# Fitting a nanobody to a bacterial phosphoserine phosphatase

The target is phosphoserine phosphatase from Candidatus Thioglobus sp., an enzyme that releases serine from phosphoserine. The chain used here may be only one domain of it. The binder is a nanobody, a single antibody domain that usually meets its target through three loops, CDR1, CDR2 and CDR3. Nothing described here was made or tested in a laboratory: the structures are computed, and so are all the judgments about binding.

Target sequence: MRQKIEPILLEKAQKVVDLHKSQGDTLLVITATNSFITWPIVRRYGIENLIATEPEVKDGRFTGKVSGIPCYKHGKIDNLMPWLKEKQETLTDSTFYSDSNNDLPLLRLVNRPVAVNADPILTEVARQNGWEVLNWMS

Starting nanobody sequence: EVQLVESGGGQVETGGSLRLSCQASGSTSGIDNMAWFRQRPGKEREFVATIDVGTGTPTYGSSVKGRFTISRDNAKSTVYLQMNSLKPEDTAVYYCYADRGKRYSWGQGTQVTVSS

Residues are numbered sequentially along each chain, not by an antibody numbering scheme.

## The site and the starting interface

The site combines a nonpolar patch with a polar rim. On the target, P120 and I121 form the patch, with E124 and V125 further along in sequence. Around it lie loop residues Y72, K73, D99, N101 and N102.

In the starting model, the binder's A35, F37, T50, Y97, Y104 and W106 cover the patch, while its F47 rests against E124 and V125. At the rim, the binder's D32 and N33 hydrogen-bond with the target's loops, D52 pairs with the target's K73, and K102 pairs with the target's D99. The binder also has a D99 of its own, in CDR3, which hydrogen-bonds to the target's N101 but sits near the like-charged D119.

Each variant below is compared with the parent, meaning the best design so far.

## D52N and D99N

This variant carried two swaps, D52N in CDR2 and D99N in CDR3. Their joint outcome for engagement of the target was a large predicted loss, so the parent stayed as it was. In the parent, D52 formed a salt bridge with the target's K73, and the binder's D99 hydrogen-bonded to N101. The variant could not be placed at the site with any confidence. Asparagine is close to aspartate in size but uncharged, so losing the charge pair with K73 may have contributed. The two swaps were not separated.

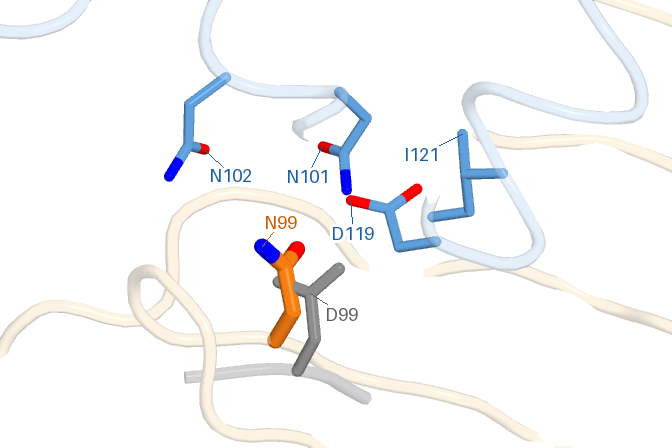
Close-up of D99N, with the old side chain in gray, the new one in orange and the target's N101, N102, D119 and I121 in blue. Here and below, any dashes link polar atoms that lie close in one sampled model; the text counts only contacts that most of the models share.

## K102N

Here one CDR3 residue changed, K102N. The variant is predicted to bind less strongly than the parent, which was kept. K102 had reached the target's D99 and formed a salt bridge with it. Asparagine is shorter and neutral, so it cannot replace that charge pair, a likely reason for the predicted drop. The model gave no dependable placement for the variant.

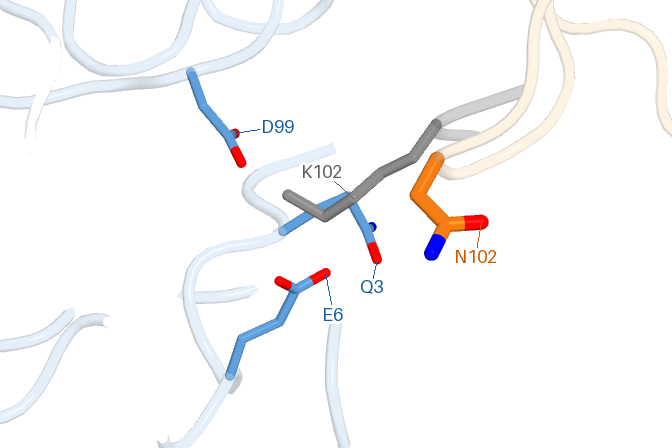
Close-up of K102N, with the target's Q3, E6 and D99.

## D32E and K102R

Two swaps came together, D32E in CDR1 and K102R in CDR3. If the pair is tested, it should come out ahead of the parent, and both were carried forward.

D32 had hydrogen-bonded to Y72 and packed against N102. E32 hydrogen-bonds to both, and its backbone keeps the bond to K73. R102 keeps the salt bridge with the target's D99 and adds hydrogen bonds to the backbone of D99 and N117. Nearby, the binder's N33 gained a hydrogen bond to K73. Both new side chains are longer with the same charge, which may help them reach more of the rim, but the gain cannot be assigned to either one.

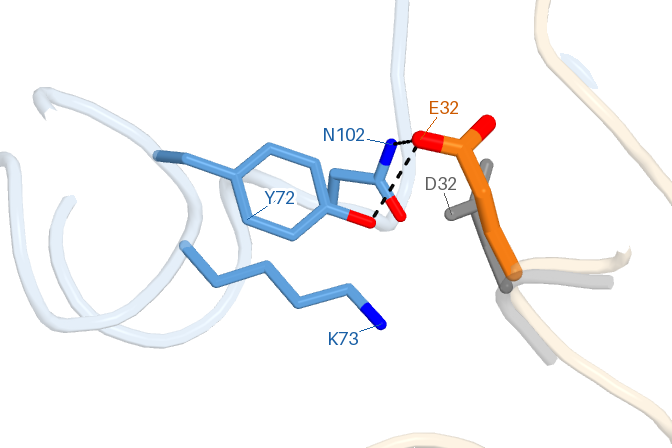
Close-up of D32E, with the target's Y72, K73 and N102.

## E32D and A35G

This variant combined E32D with A35G, both in CDR1. The model predicts that the pair leaves the nanobody a much weaker binder, and the parent was retained. E32 had been hydrogen-bonding to Y72 and N102, while A35 sat against I121. No reliable pose remained for the variant. Both swaps shorten a side chain, so lost reach or lost packing could be involved, but the model does not say which mattered more.

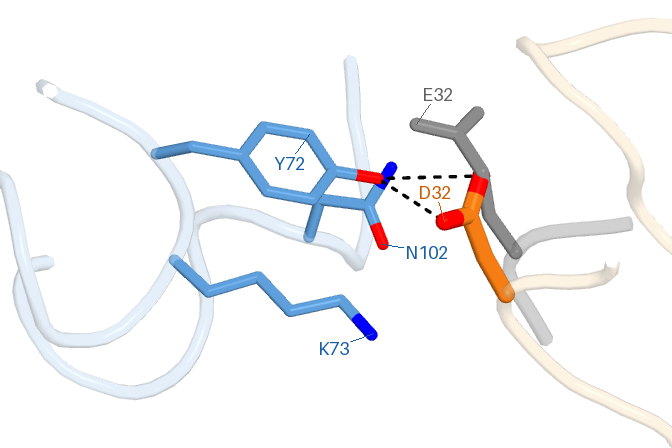
Close-up of E32D, with the target's Y72, K73 and N102.

## T50V

A single CDR2 residue changed, T50V. According to the structural model, the swap increases binding to the target, and V50 joined the parent. T50 already packed against I121, and V50 does the same. The binder's F47 now touches I121 as well. Valine is about the size of threonine but lacks its hydroxyl, so the likeliest benefit is a less polar surface facing a nonpolar residue.

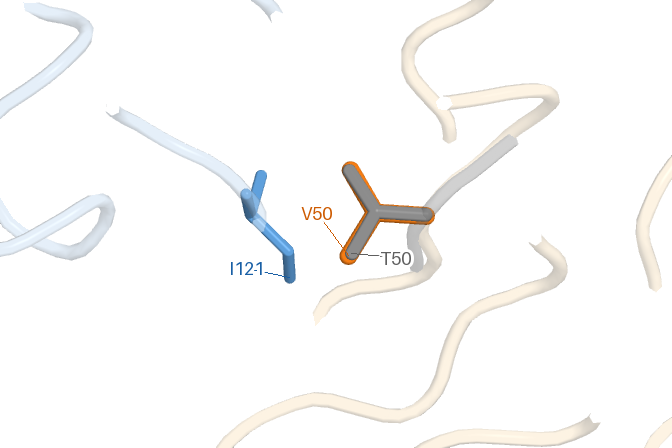
Close-up of T50V, with the target's I121.

## T55D and T59Y

Two CDR2 swaps were made together, T55D and T59Y. When they are introduced into the parent, predicted binding to the target is improved, so both were kept.

Position 55 had no lasting contact with the target before or after. Position 59 changed a great deal: T59 only grazed R108, while Y59 packs against R108 and V125 and hydrogen-bonds to N129. F47 also picked up packing against Q128 and a backbone hydrogen bond to E124. Tyrosine's larger aromatic side chain plausibly accounts for the added contact at 59, though this variant alone cannot rule out a contribution from D55.

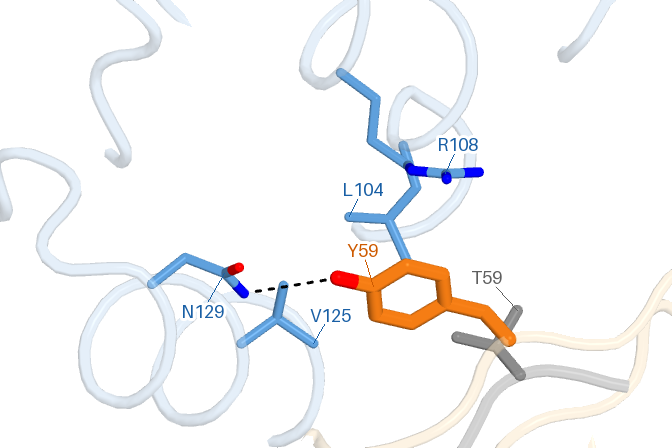
Close-up of T59Y, with the target's L104, R108, V125 and N129.

## Y97D

This variant changed one CDR3 residue, Y97D. The outcome for engagement of the target was a large predicted loss, and the parent kept its tyrosine. Y97 had packed against P120 and I121, the heart of the nonpolar patch. Aspartate is smaller and negatively charged, probably a poor match for those two residues, and the model could not settle on a pose.

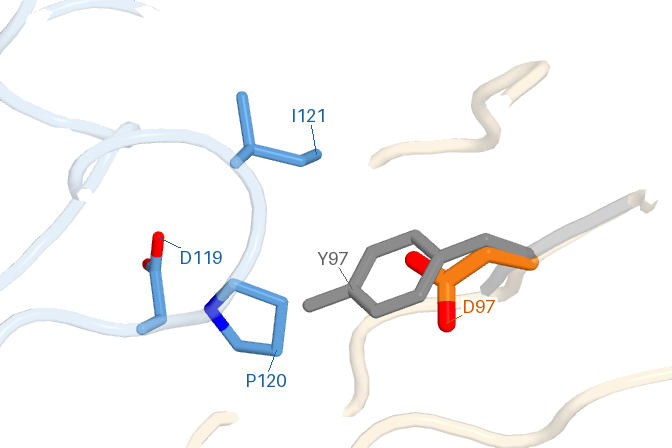
Close-up of Y97D, laid onto the earlier design's pose, with the target's D119, P120 and I121.

## R102K and Y104N

Two CDR3 swaps were paired, R102K and Y104N. The variant is expected to bind less strongly than the parent, which did not change. K102 kept the salt bridge with the target's D99 but lost the hydrogen bonds to the backbone of D99 and N117. Y104 had packed against D119 and P120, whereas N104 makes only slight contact with P120. The packing of E32 against Y72 and the backbone hydrogen bond from F47 to E124 also disappeared. Losing an aromatic ring beside a proline is a plausible cost, but the shares of the two swaps are unknown.

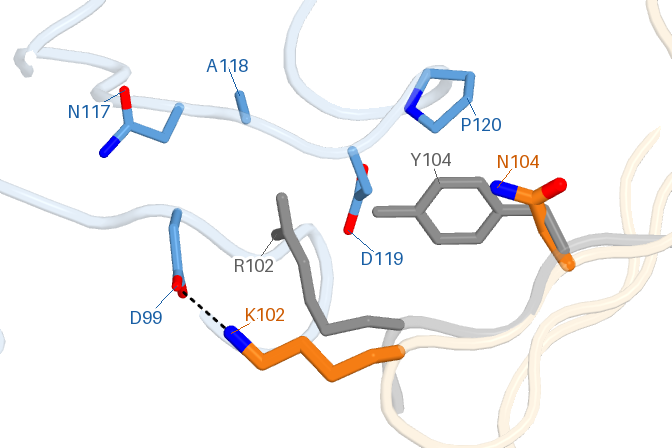
Close-up of R102K and Y104N, with the target's D99, N117, A118, D119 and P120.

## R102F

Position 102 changed alone this time, R102F. If tested, the variant should come out far behind the parent, so R102 stayed. The arginine's salt bridge and backbone-directed hydrogen bonds were gone, leaving phenylalanine with only a glancing contact with the target's D99. A nonpolar ring cannot pair with that negative charge, which probably explains much of the predicted loss.

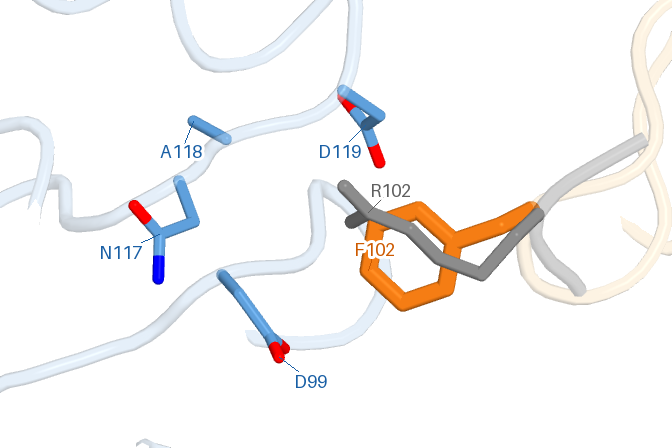
Close-up of R102F, with the target's D99, N117, A118 and D119.

## Y104L

Another single CDR3 swap followed, Y104L. It leaves the nanobody a much weaker binder by prediction, and Y104 was retained. L104 still packs against P120 but no longer against D119. Contacts made by F37 and F47 with E124, and by F47 with Q128, were lost too. Leucine is nonpolar but not aromatic, which suggests that greasiness alone is not enough here. The modest change at position 104 itself does not fully explain so large a drop.

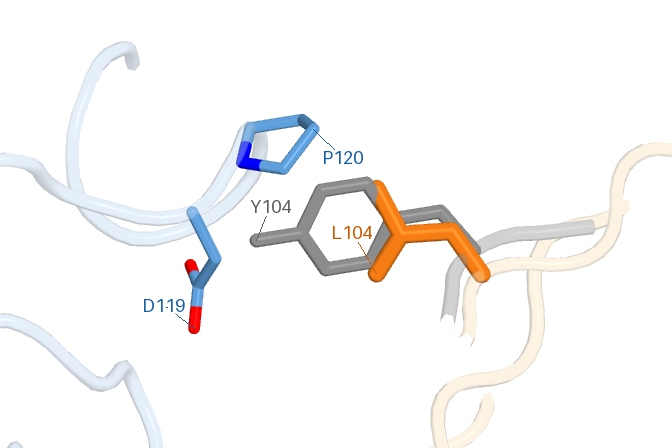
Close-up of Y104L, with the target's D119 and P120.

## R102Y

This variant again altered position 102, with R102Y. According to the structural model, the swap decreases binding to the target, and the parent was unchanged. Y102 hydrogen-bonds to the target's D99, but the salt bridge and the contact with N117 are missing. Tyrosine is polar yet neutral, so the missing positive charge is a reasonable explanation.

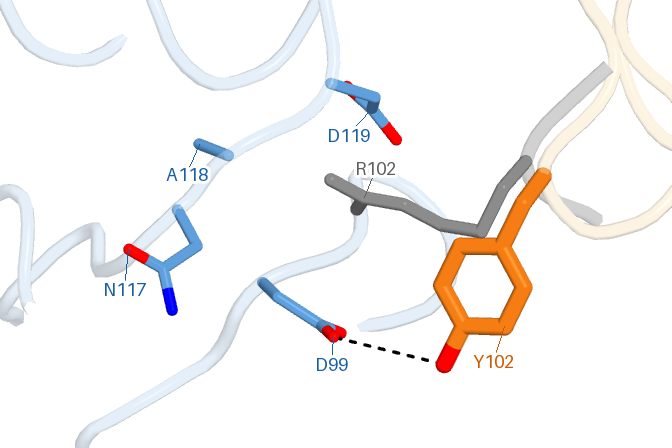
Close-up of R102Y, with the target's D99, N117, A118 and D119.

## Y59E

In CDR2, one residue changed, Y59E. When it is introduced into the parent, predicted binding is weakened, so Y59 was kept. E59 forms a salt bridge with R108, but the contacts with V125 and N129 are lost, along with several made by F37 and F47 around E124 and Q128. The new charge pair apparently does not make up for the lost aromatic bulk.

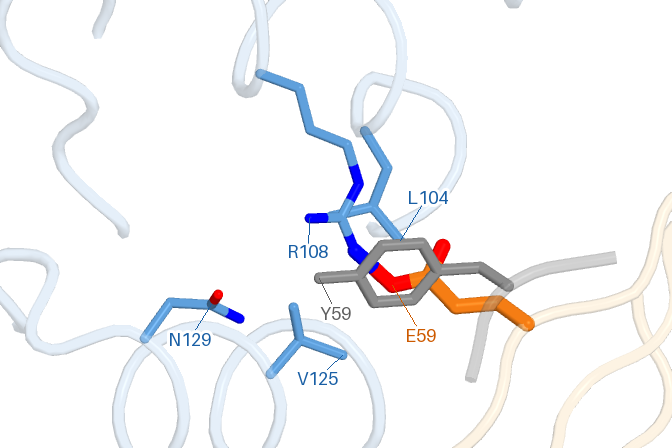
Close-up of Y59E, with the target's L104, R108, V125 and N129.

## Y97N and Y104L

Two CDR3 tyrosines were replaced at once, through Y97N and Y104L. The outcome for engagement of the target was a large predicted loss, and the parent stood. Together the tyrosines had covered P120, I121 and D119, and without them no trustworthy pose emerged. Removing two aromatic rings from a nonpolar patch is a likely cause, though this pair does not divide the blame.

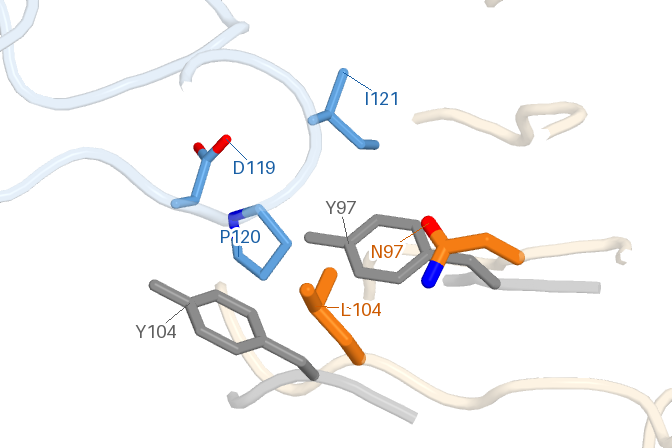
Close-up of Y104L and Y97N, with the target's D119, P120 and I121.

## A35P

One CDR1 residue changed, A35P. The variant is predicted to bind far less strongly than the parent, which kept its alanine. A35 had packed against I121, and the model found no convincing pose with proline there. Proline is bulkier, so a tight fit at this spot may not tolerate it.

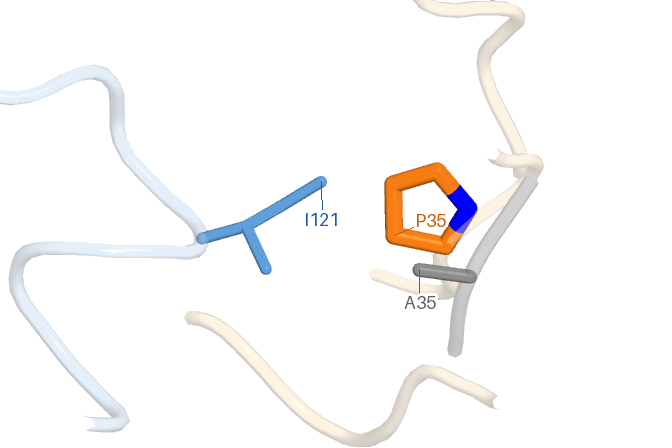
Close-up of A35P, with the target's I121.

## A35Y and Y59A

This variant joined A35Y in CDR1 with Y59A in CDR2. If tested, it should come out far behind the parent, so neither swap was adopted. It put a large side chain where A35 had met I121, and a small one where Y59 had packed against R108 and V125 and bonded to N129. The pose was again uncertain. Either change in size could be responsible.

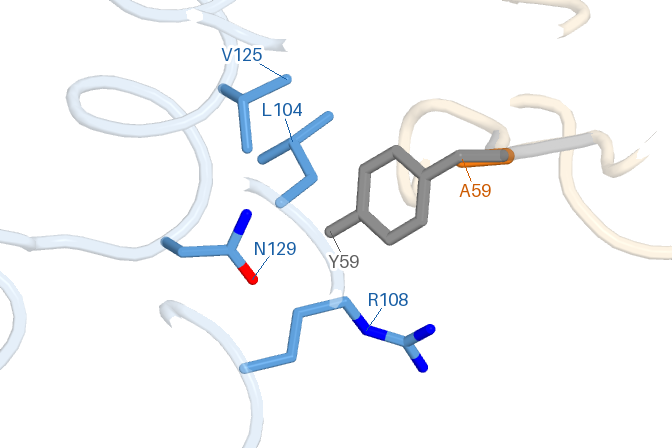
Close-up of Y59A, laid onto the earlier design's pose, with the target's L104, R108, V125 and N129.

## The overall best design

The overall best is the parent that emerged from T55D and T59Y. It differs from the starting nanobody by D32E, T50V, T55D, T59Y and K102R. It is predicted to bind far better than the start, with moderate confidence in its modeled interface.

Final nanobody sequence: EVQLVESGGGQVETGGSLRLSCQASGSTSGIENMAWFRQRPGKEREFVAVIDVGDGTPYYGSSVKGRFTISRDNAKSTVYLQMNSLKPEDTAVYYCYADRGRRYSWGQGTQVTVSS

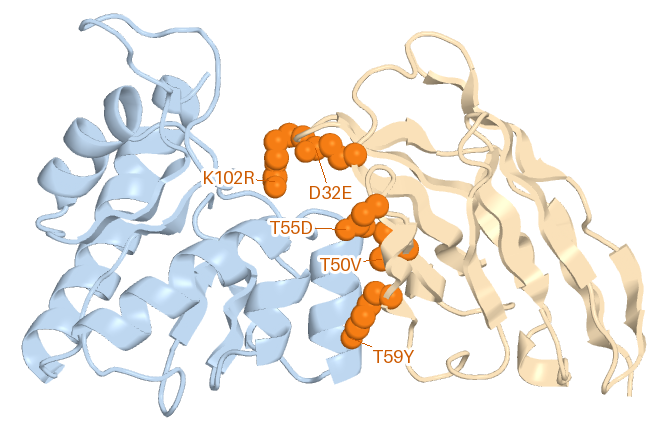
The whole final complex, with the target in pale blue, the binder in pale orange and the side chains that differ from the start as orange spheres.

## What this target wants from a binder

For the patch around P120 and I121, the predictions favor aromatic side chains at binder positions 97 and 104. Aspartate at 97 and leucine at 104 were each costly alone, and asparagine fared badly at both positions, though only alongside other swaps. Position 50 favors a nonpolar side chain of modest size, with valine ahead of threonine. Position 35 seems to want alanine: proline failed alone, while glycine and tyrosine failed in company.

Next to the target's D99, position 102 needs a positive charge. Asparagine, phenylalanine and tyrosine all lost ground there. Arginine looks preferable to lysine, but those two were only ever exchanged alongside another swap.

Near R108, V125 and N129, position 59 favors tyrosine. A salt bridge from glutamate was no substitute, and alanine was tried only with A35Y. At the rim by Y72, K73 and N102, position 32 appears to favor glutamate over aspartate, again without an isolated test. Keeping the acids at 52 and 99 is the cautious choice, since they were neutralized only together. The effect of D55 remains open.

Above all, the predictions advise against putting charge or small polar groups on the nonpolar patch, and against giving up the positive charge that faces the target's D99.